Client: The target is a KH type-2 domain-containing protein from Eucalyptus.

Target sequence: MARKVVIDLMTEDNTRKAKARTIATSAATDVISTRYVGERGTMLEVIAERIEADTVVGKIRKEAKLRDAKLISVGDQN

Starting antibody Fv, numbered sequentially along each chain: VH: QVQLVQSGAEVKKPGASVKVSCKAFGYISEYSIIHWVRQAPGQGLEWVGWIIMGSGKTNYAQKFQGRVTMTRDTSISTAYMELSRLRSDDTAVYYCARDSEDSISLAIWGQGTMVTVSS VL: DIQMTQSPSSVSASVGDRVTIACRASESIYSELNWYQQRPGKAPQLLIYTASSLQSGVPSRFSGSGSGTDFTLTINSLQPEDFATYYCQQVQFNRSTFGGGTKLEIK

Here is the predicted structure of the unmutated complex.
Amino acid sequence: MARKVVIDLMTEDNTRKAKARTIATSAATDVISTRYVGERGTMLEVIAERIEADTVVGKIRKEAKLRDAKLISVGDQN
Amino acid sequence: QVQLVQSGAEVKKPGASVKVSCKAFGYISEYSIIHWVRQAPGQGLEWVGWIIMGSGKTNYAQKFQGRVTMTRDTSISTAYMELSRLRSDDTAVYYCARDSEDSISLAIWGQGTMVTVSS
Amino acid sequence: DIQMTQSPSSVSASVGDRVTIACRASESIYSELNWYQQRPGKAPQLLIYTASSLQSGVPSRFSGSGSGTDFTLTINSLQPEDFATYYCQQVQFNRSTFGGGTKLEIK
């Protein structure tokens, strides 16, 4: 069963957004998709078979230098 | 640095299958994604799909669902694309490409494999 | 799958000219668009990622702009080696798509 995680990156900076998306793709074991969502594209949606949401958010904060990034939701993908 | 080396050209008859390999040299992780892109003679680029090297999870363009299978052998850092029920309009150069570490982009490409389907 | 429309399909220009190539997505892809150059007989080469970020080693005469649905690749001061076909690619959606290509011919 796939999981859906949404992370608010709290930035419009394309370089940091791209890094965050790459980090999320690399950190999830079984990524199905990543994409931006939300009005200004500041939220990152990750769908994966297994994902440790807190770990991914921590890596994004540290490695993409997005200290204010925060977990919005975690749930099952239908 | 990462380098992708593909298997040699293939000539096939309609109805057959072809399996193209793409061996990665240099660092490649379980999270690395290998894309397959084809180009018919004189035509544009067409995305076929991708495979995640560690999990083996795949995603295919709708056009190829049911005819393409992508696999990998992590012990030799090699990805494979198999296309079945070949027809003449499958004649193309088939490329593999690796996702970038810093963005979702195809920064590293194999040399291409010509697949010719002739009656 | 989302549609990527490139225009023009071909363009002829002189060395030193400024050339602009357009790419339109059938729905918003934010800034998730890449540009590639393909010289005859060669594999494609990444030029621009994330709409406007220049790939390492690519000359600064190349630039990209746009967001949402409308994107452009600009080549300032065209050089003879810029004779090639250019492709855009959207990566917002899991099933990626390429534009149809723009062939640039140098007069």

Consultant: All structures and effects on binding here are a prediction model's estimates, not measured results.

Client: The first step is light-chain Glu32→Tyr. In CDR-L1, the glutamate forms a salt bridge with target Arg21 and rests against target Tyr36. Does the variant still hold on as well as before?

Consultant: Yes, about as well, by prediction. Tyrosine keeps the Tyr36 contact and hydrogen-bonds to target Asn14 and Lys17 as the pose shifts, which may offset the lost bridge. The starting design remains the current lead.

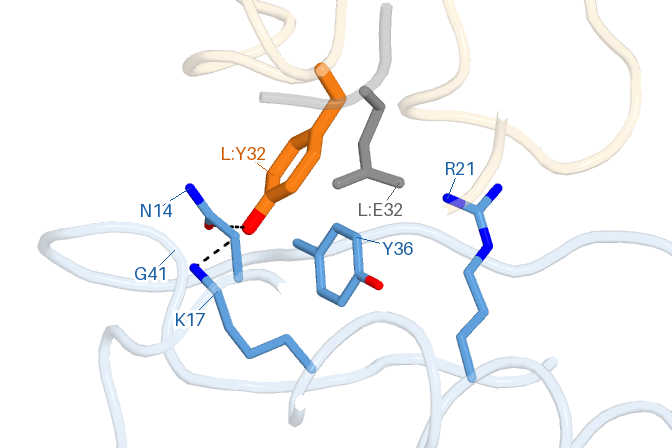
Light-chain Glu32→Tyr near target Asn14, Lys17, Arg21 and Tyr36, with the old side chain gray, the new one orange and target residues blue. Here and below, any dashes link polar atoms that lie close in one sampled model; a bond that most other predictions lack is treated as absent in the text.

Client: Light-chain Gln92, in CDR-L3, hydrogen-bonds to target Tyr36's backbone and, through its own backbone, to target Arg21. How would you classify the effect of Gln92→His on binding?

Consultant: Decreased, in the prediction, with no reliable pose. The stiffer histidine may be unable to reproduce glutamine's bond to that strand.

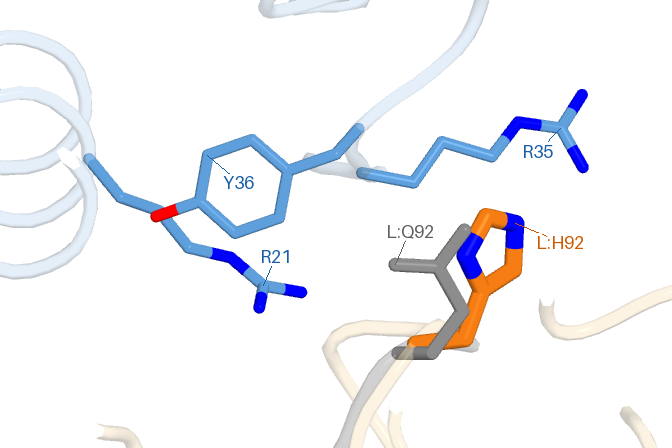
Light-chain Gln92→His with target Arg21, Arg35 and Tyr36.

Client: Next door, light-chain Val91 bonds through its backbone to target Arg21. Does Val91→Gln bind more poorly, as my colleague thinks?

Consultant: Yes, predicted binding is far poorer, and the placement is uncertain. A longer, polar side chain might disturb the loop that positions this backbone.

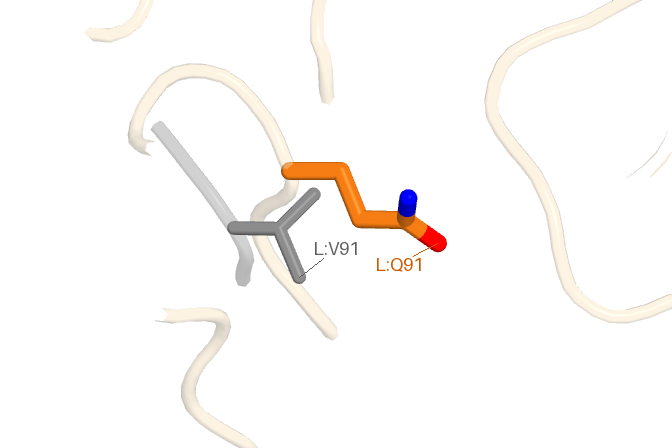
Light-chain Val91→Gln in close-up.

Client: Heavy-chain Asp102, in CDR-H3, forms a salt bridge with target Lys19, while light-chain Asn94 touches target Ser33. Gain, loss or no change from Asp102→Gly with Asn94→Arg?

Consultant: A large predicted loss, without a dependable structure. Removing the charge pair or crowding CDR-L3 could contribute, but this step cannot separate them.

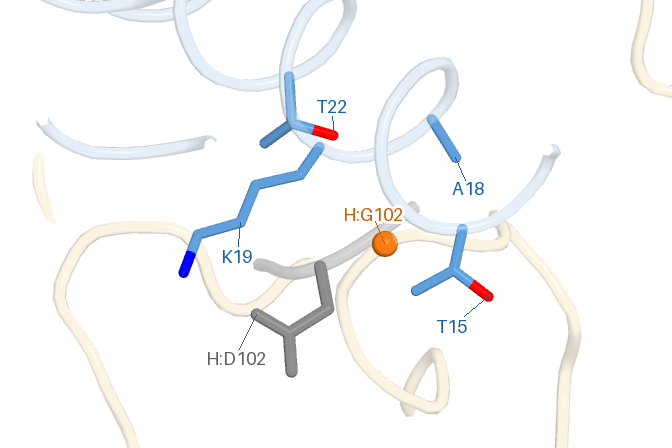
Heavy-chain Asp102→Gly with target Thr15, Ala18, Lys19 and Thr22.

Client: Back at light-chain Val91 and its backbone bond to target Arg21, what's Val91→Tyr likely to do to binding?

Consultant: Likely diminish it greatly. No clear pose emerges. Taken with glutamine, this suggests the position needs a compact side chain.

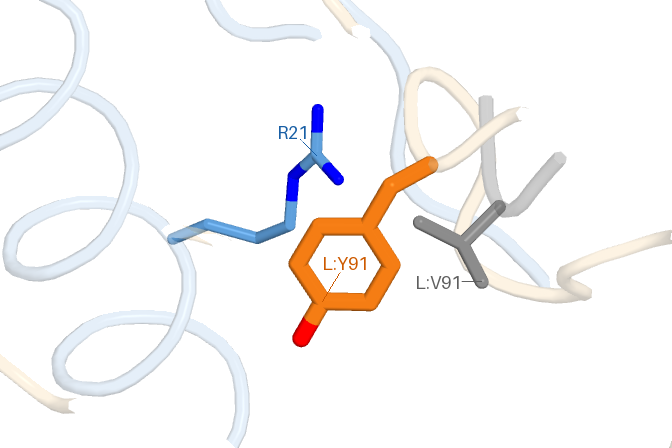
Light-chain Val91→Tyr with target Arg21.

Client: Before I order heavy-chain Asp102→Ile alone, replacing the partner of target Lys19, does it hurt binding?

Consultant: Yes, modelled binding suffers. The new contacts are unresolved, but isoleucine cannot pair with lysine's positive charge, so the acid probably matters.

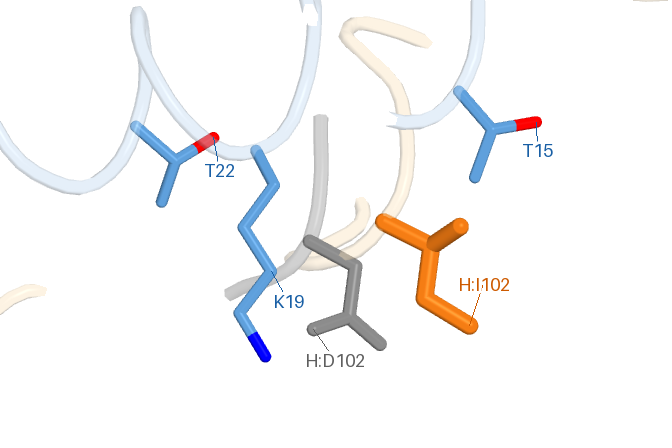
Heavy-chain Asp102→Ile with target Thr15, Lys19 and Thr22.

Client: Heavy-chain Ser103 bonds through its backbone to target Thr22. Light-chain Tyr30 lies against target Tyr36, Arg40 and Gly41 and bonds to Gly38's backbone. With Ser103→Met and Tyr30→Asp, does the antibody hold on as well?

Consultant: No, it is predicted to hold less well, with no settled orientation. Losing the ring against that target loop is a plausible cause, though methionine may contribute.

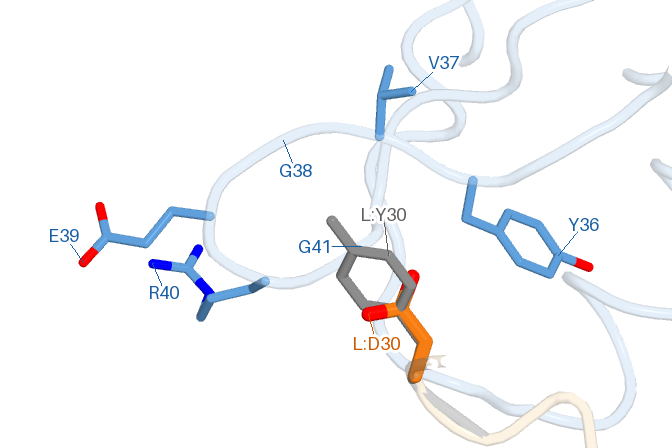
Light-chain Tyr30→Asp, overlaid on the current lead's pose, with target Tyr36 through Gly41.

Client: Heavy-chain Ser55, in CDR-H2, touches target Asp30, and light-chain Glu32 meets target Arg21 and Tyr36. Classify the effect of Ser55→Lys plus Glu32→Arg.

Consultant: Decreased binding is expected. The geometry is uncertain; arginine might repel target Arg21, but neither edit is tested alone.

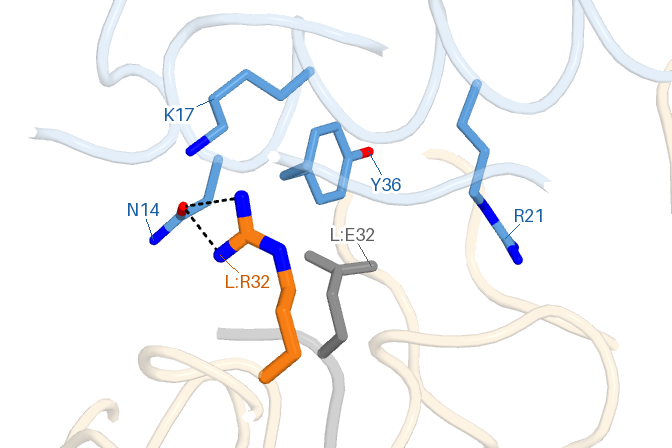
Light-chain Glu32→Arg with target Asn14, Lys17, Arg21 and Tyr36.

Client: Light-chain Tyr30→Val changes only the residue lying along target Tyr36 and the following loop. My colleague expects poorer binding. Your opinion?

Consultant: The prediction agrees, though it offers no trustworthy pose. Valine is hydrophobic, but probably too short to cover the loop, and it lacks tyrosine's hydrogen-bonding hydroxyl.

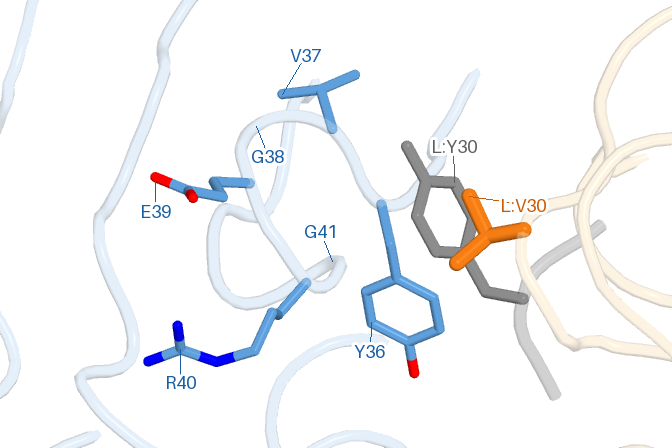
Light-chain Tyr30→Val with target Tyr36 through Gly41.

Client: Heavy-chain Ser100, in CDR-H3, just grazes target Thr22. Gain, loss or no change from Ser100→Arg?

Consultant: A computed loss. No firm contacts explain it, although bulky arginine could distort the loop.

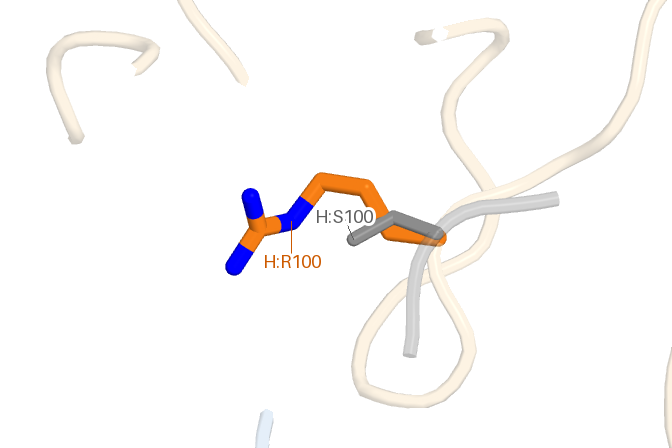
Heavy-chain Ser100→Arg, overlaid on the current lead's pose.

Client: Heavy-chain Ile33 and Glu101 brush target Thr25 and Thr22, respectively. What are Ile33→Ser and Glu101→Asn likely to do together?

Consultant: Likely diminish binding. The variant has no convincing placement, and such faint original contacts do not explain the drop.

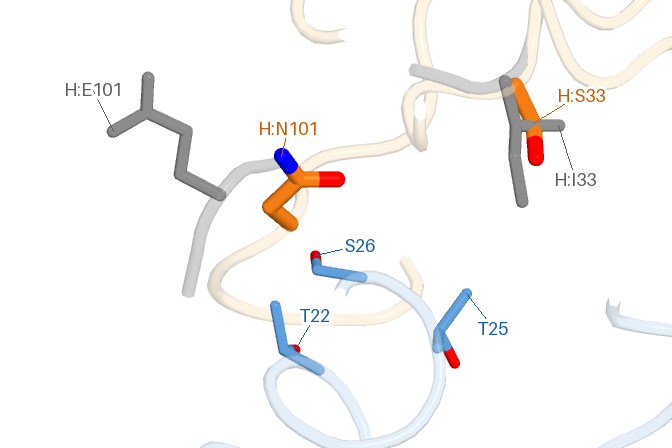
Heavy-chain Ile33→Ser and Glu101→Asn, overlaid on the current lead's pose, with target Thr22, Thr25 and Ser26.

Client: Heavy-chain Ile104, in CDR-H3, leans on target Arg21. Before Ile104→Trp goes on the order sheet, does it hurt?

Consultant: No, it is predicted to help greatly. Tryptophan spreads over target Ala18, Arg21, Thr22 and Thr25, hydrogen-bonding to Thr22 and Ala18's backbone. Its broad ring probably covers helix surface that isoleucine cannot reach. Nearby contacts rearrange too, with heavy-chain Tyr31 gaining bonds to target Ser26 and Glu63. This becomes the current lead.

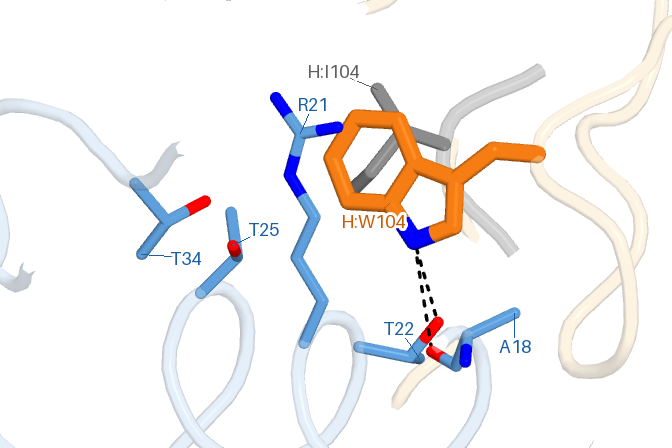
Heavy-chain Ile104→Trp with target Ala18, Arg21, Thr22 and Thr25.

Client: In that lead, light-chain Gln92 still bonds to target Arg21 and Tyr36, and also nestles against the latter. Does Gln92→Ile hold on as well?

Consultant: No, far less well in the model, which cannot place it reliably. Isoleucine's side chain cannot hydrogen-bond; together with the histidine result, this points to a need for glutamine's flexible amide.

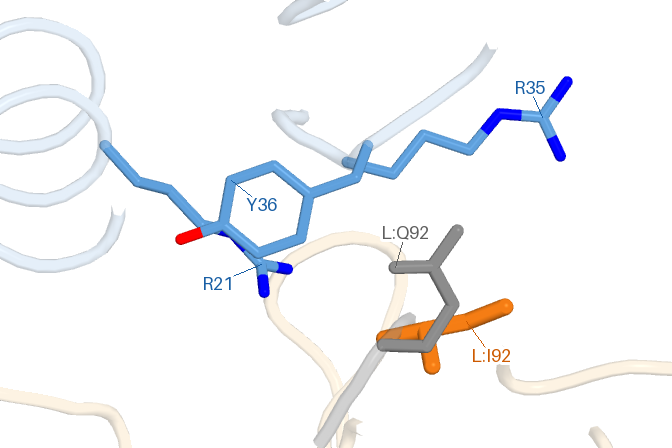
Light-chain Gln92→Ile, overlaid on the current lead's pose, with target Arg21, Arg35 and Tyr36.

Client: Light-chain Phe93, in CDR-L3, sits against target Arg35. Is binding increased, decreased or unchanged by Phe93→Asp?

Consultant: Greatly increased, by prediction. Aspartate only skims target Arg21, and light-chain Asn94 loses a bond to that residue, so the contacts do not explain the gain. A negative charge may suit the neighborhood of target Arg21 and Arg35. The edit joins heavy-chain Trp104 in the current lead.

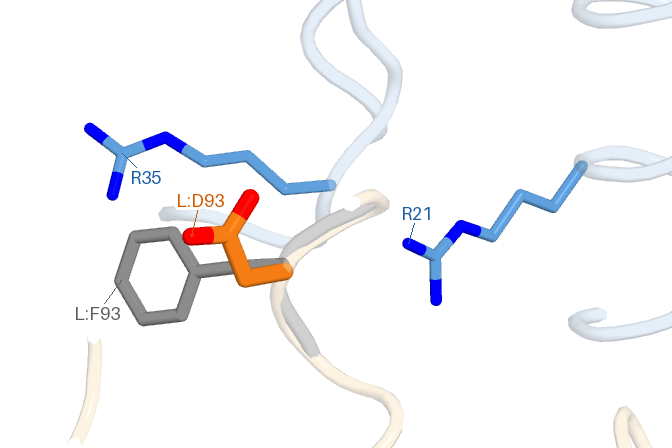
Light-chain Phe93→Asp with target Arg21 and Arg35.

Client: Heavy-chain Ser55 now scarcely reaches target Ser26, and heavy-chain Asp99 has no consistent target contact. Is my colleague right that Ser55→Asn with Asp99→Gln binds more poorly?

Consultant: No, it is predicted to bind more strongly. Asn55 hydrogen-bonds to target Ser26's side chain and backbone, while Gln99 grazes target Thr22. Heavy-chain Lys57 gains bonds to the target backbone at Ser26 and Ala28, and heavy-chain Asn59 at Val31. This network around the helix end may explain the gain, but neither edit can take sole credit. Both enter the current lead.

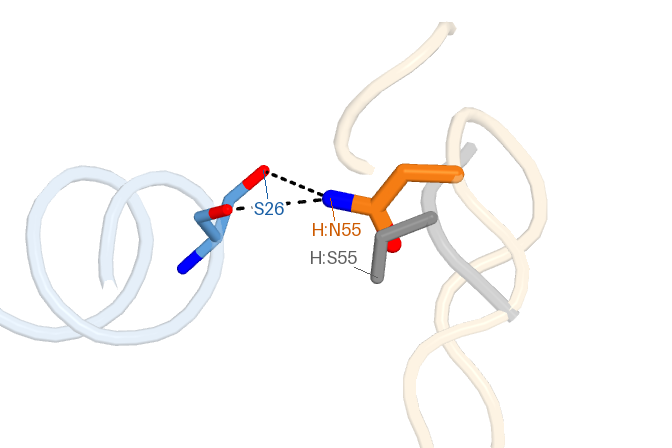
Heavy-chain Ser55→Asn with target Ser26.

Client: Heavy-chain Ile33 now lightly touches target Thr22, while light-chain Tyr30 covers target Tyr36, Val37 and the following loop, bonding to Gly38. Gain, loss or no change from Ile33→Thr with Tyr30→Thr?

Consultant: A predicted loss. Thr33 makes no lasting contact, Thr30 hardly reaches target Tyr36, and the salt bridge to target Lys19 disappears. Losing the ring fits the earlier valine result, though both edits may matter.

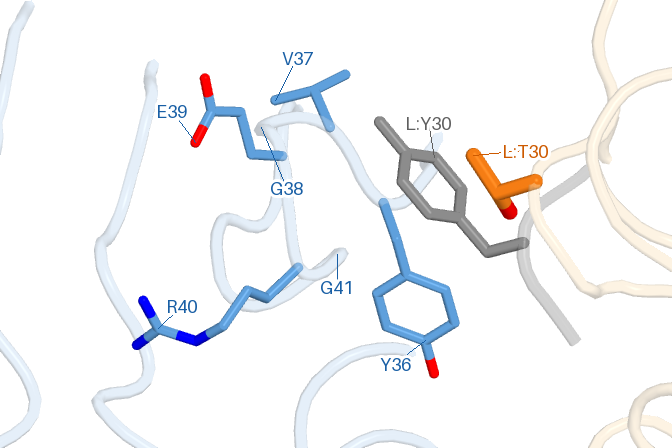
Light-chain Tyr30→Thr with target Tyr36 through Gly41.

Client: Heavy-chain Lys57, in CDR-H2, bonds to the target backbone at Ser26 and Ala28. What's Lys57→Asn likely to do?

Consultant: Likely nothing much. Asparagine keeps the Ala28 bond; heavy-chain Asn59 gains one to target Ile32's backbone, while heavy-chain Asn55 loses one to target Ser26. These shifts may balance, suggesting the positive charge is dispensable. The current lead keeps lysine.

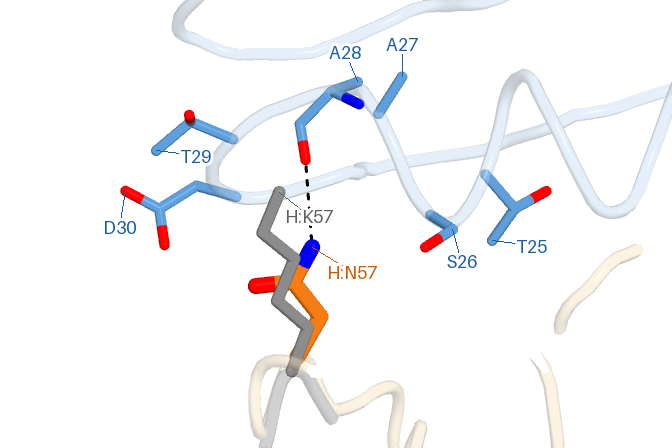
Heavy-chain Lys57→Asn with target Thr25 through Asp30.

Client: Which design comes out best overall?

Consultant: The one with heavy-chain Ser55→Asn, Asp99→Gln and Ile104→Trp plus light-chain Phe93→Asp, predicted to bind far better than the start.

Its sequence: VH: QVQLVQSGAEVKKPGASVKVSCKAFGYISEYSIIHWVRQAPGQGLEWVGWIIMGNGKTNYAQKFQGRVTMTRDTSISTAYMELSRLRSDDTAVYYCARQSEDSWSLAIWGQGTMVTVSS VL: DIQMTQSPSSVSASVGDRVTIACRASESIYSELNWYQQRPGKAPQLLIYTASSLQSGVPSRFSGSGSGTDFTLTINSLQPEDFATYYCQQVQDNRSTFGGGTKLEIK

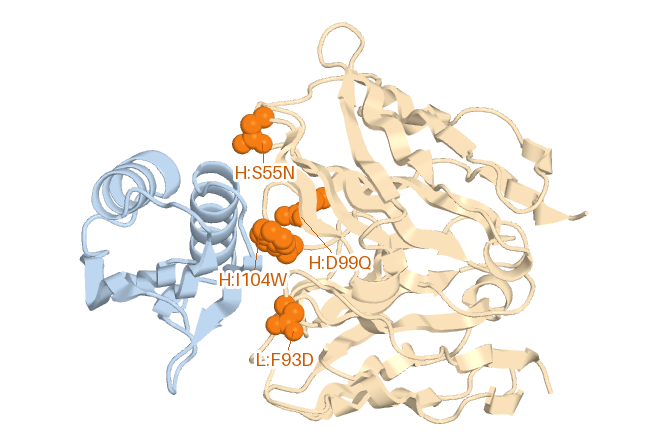
The whole final complex, with the target pale blue, the binder pale orange and side chains that differ from the start as orange spheres.

Client: What does this target want from a binder?

Consultant: The predictions favor large aromatics at two places: heavy-chain Trp104 on the target helix from Ala18 to Thr25, and light-chain Tyr30 along target Tyr36 and its adjoining loop. They favor acids near basic residues, with heavy-chain Asp102 facing target Lys19 and light-chain Asp93 near target Arg21 and Arg35. Exposed target backbone suits polar partners, namely light-chain Gln92, heavy-chain Asn55 and Asn59, and lysine or asparagine at heavy-chain 57.

They argue against enlarging light-chain Val91, putting arginine at heavy-chain 100, shrinking light-chain Tyr30, or giving up the amide of light-chain Gln92 or the charge of heavy-chain Asp102.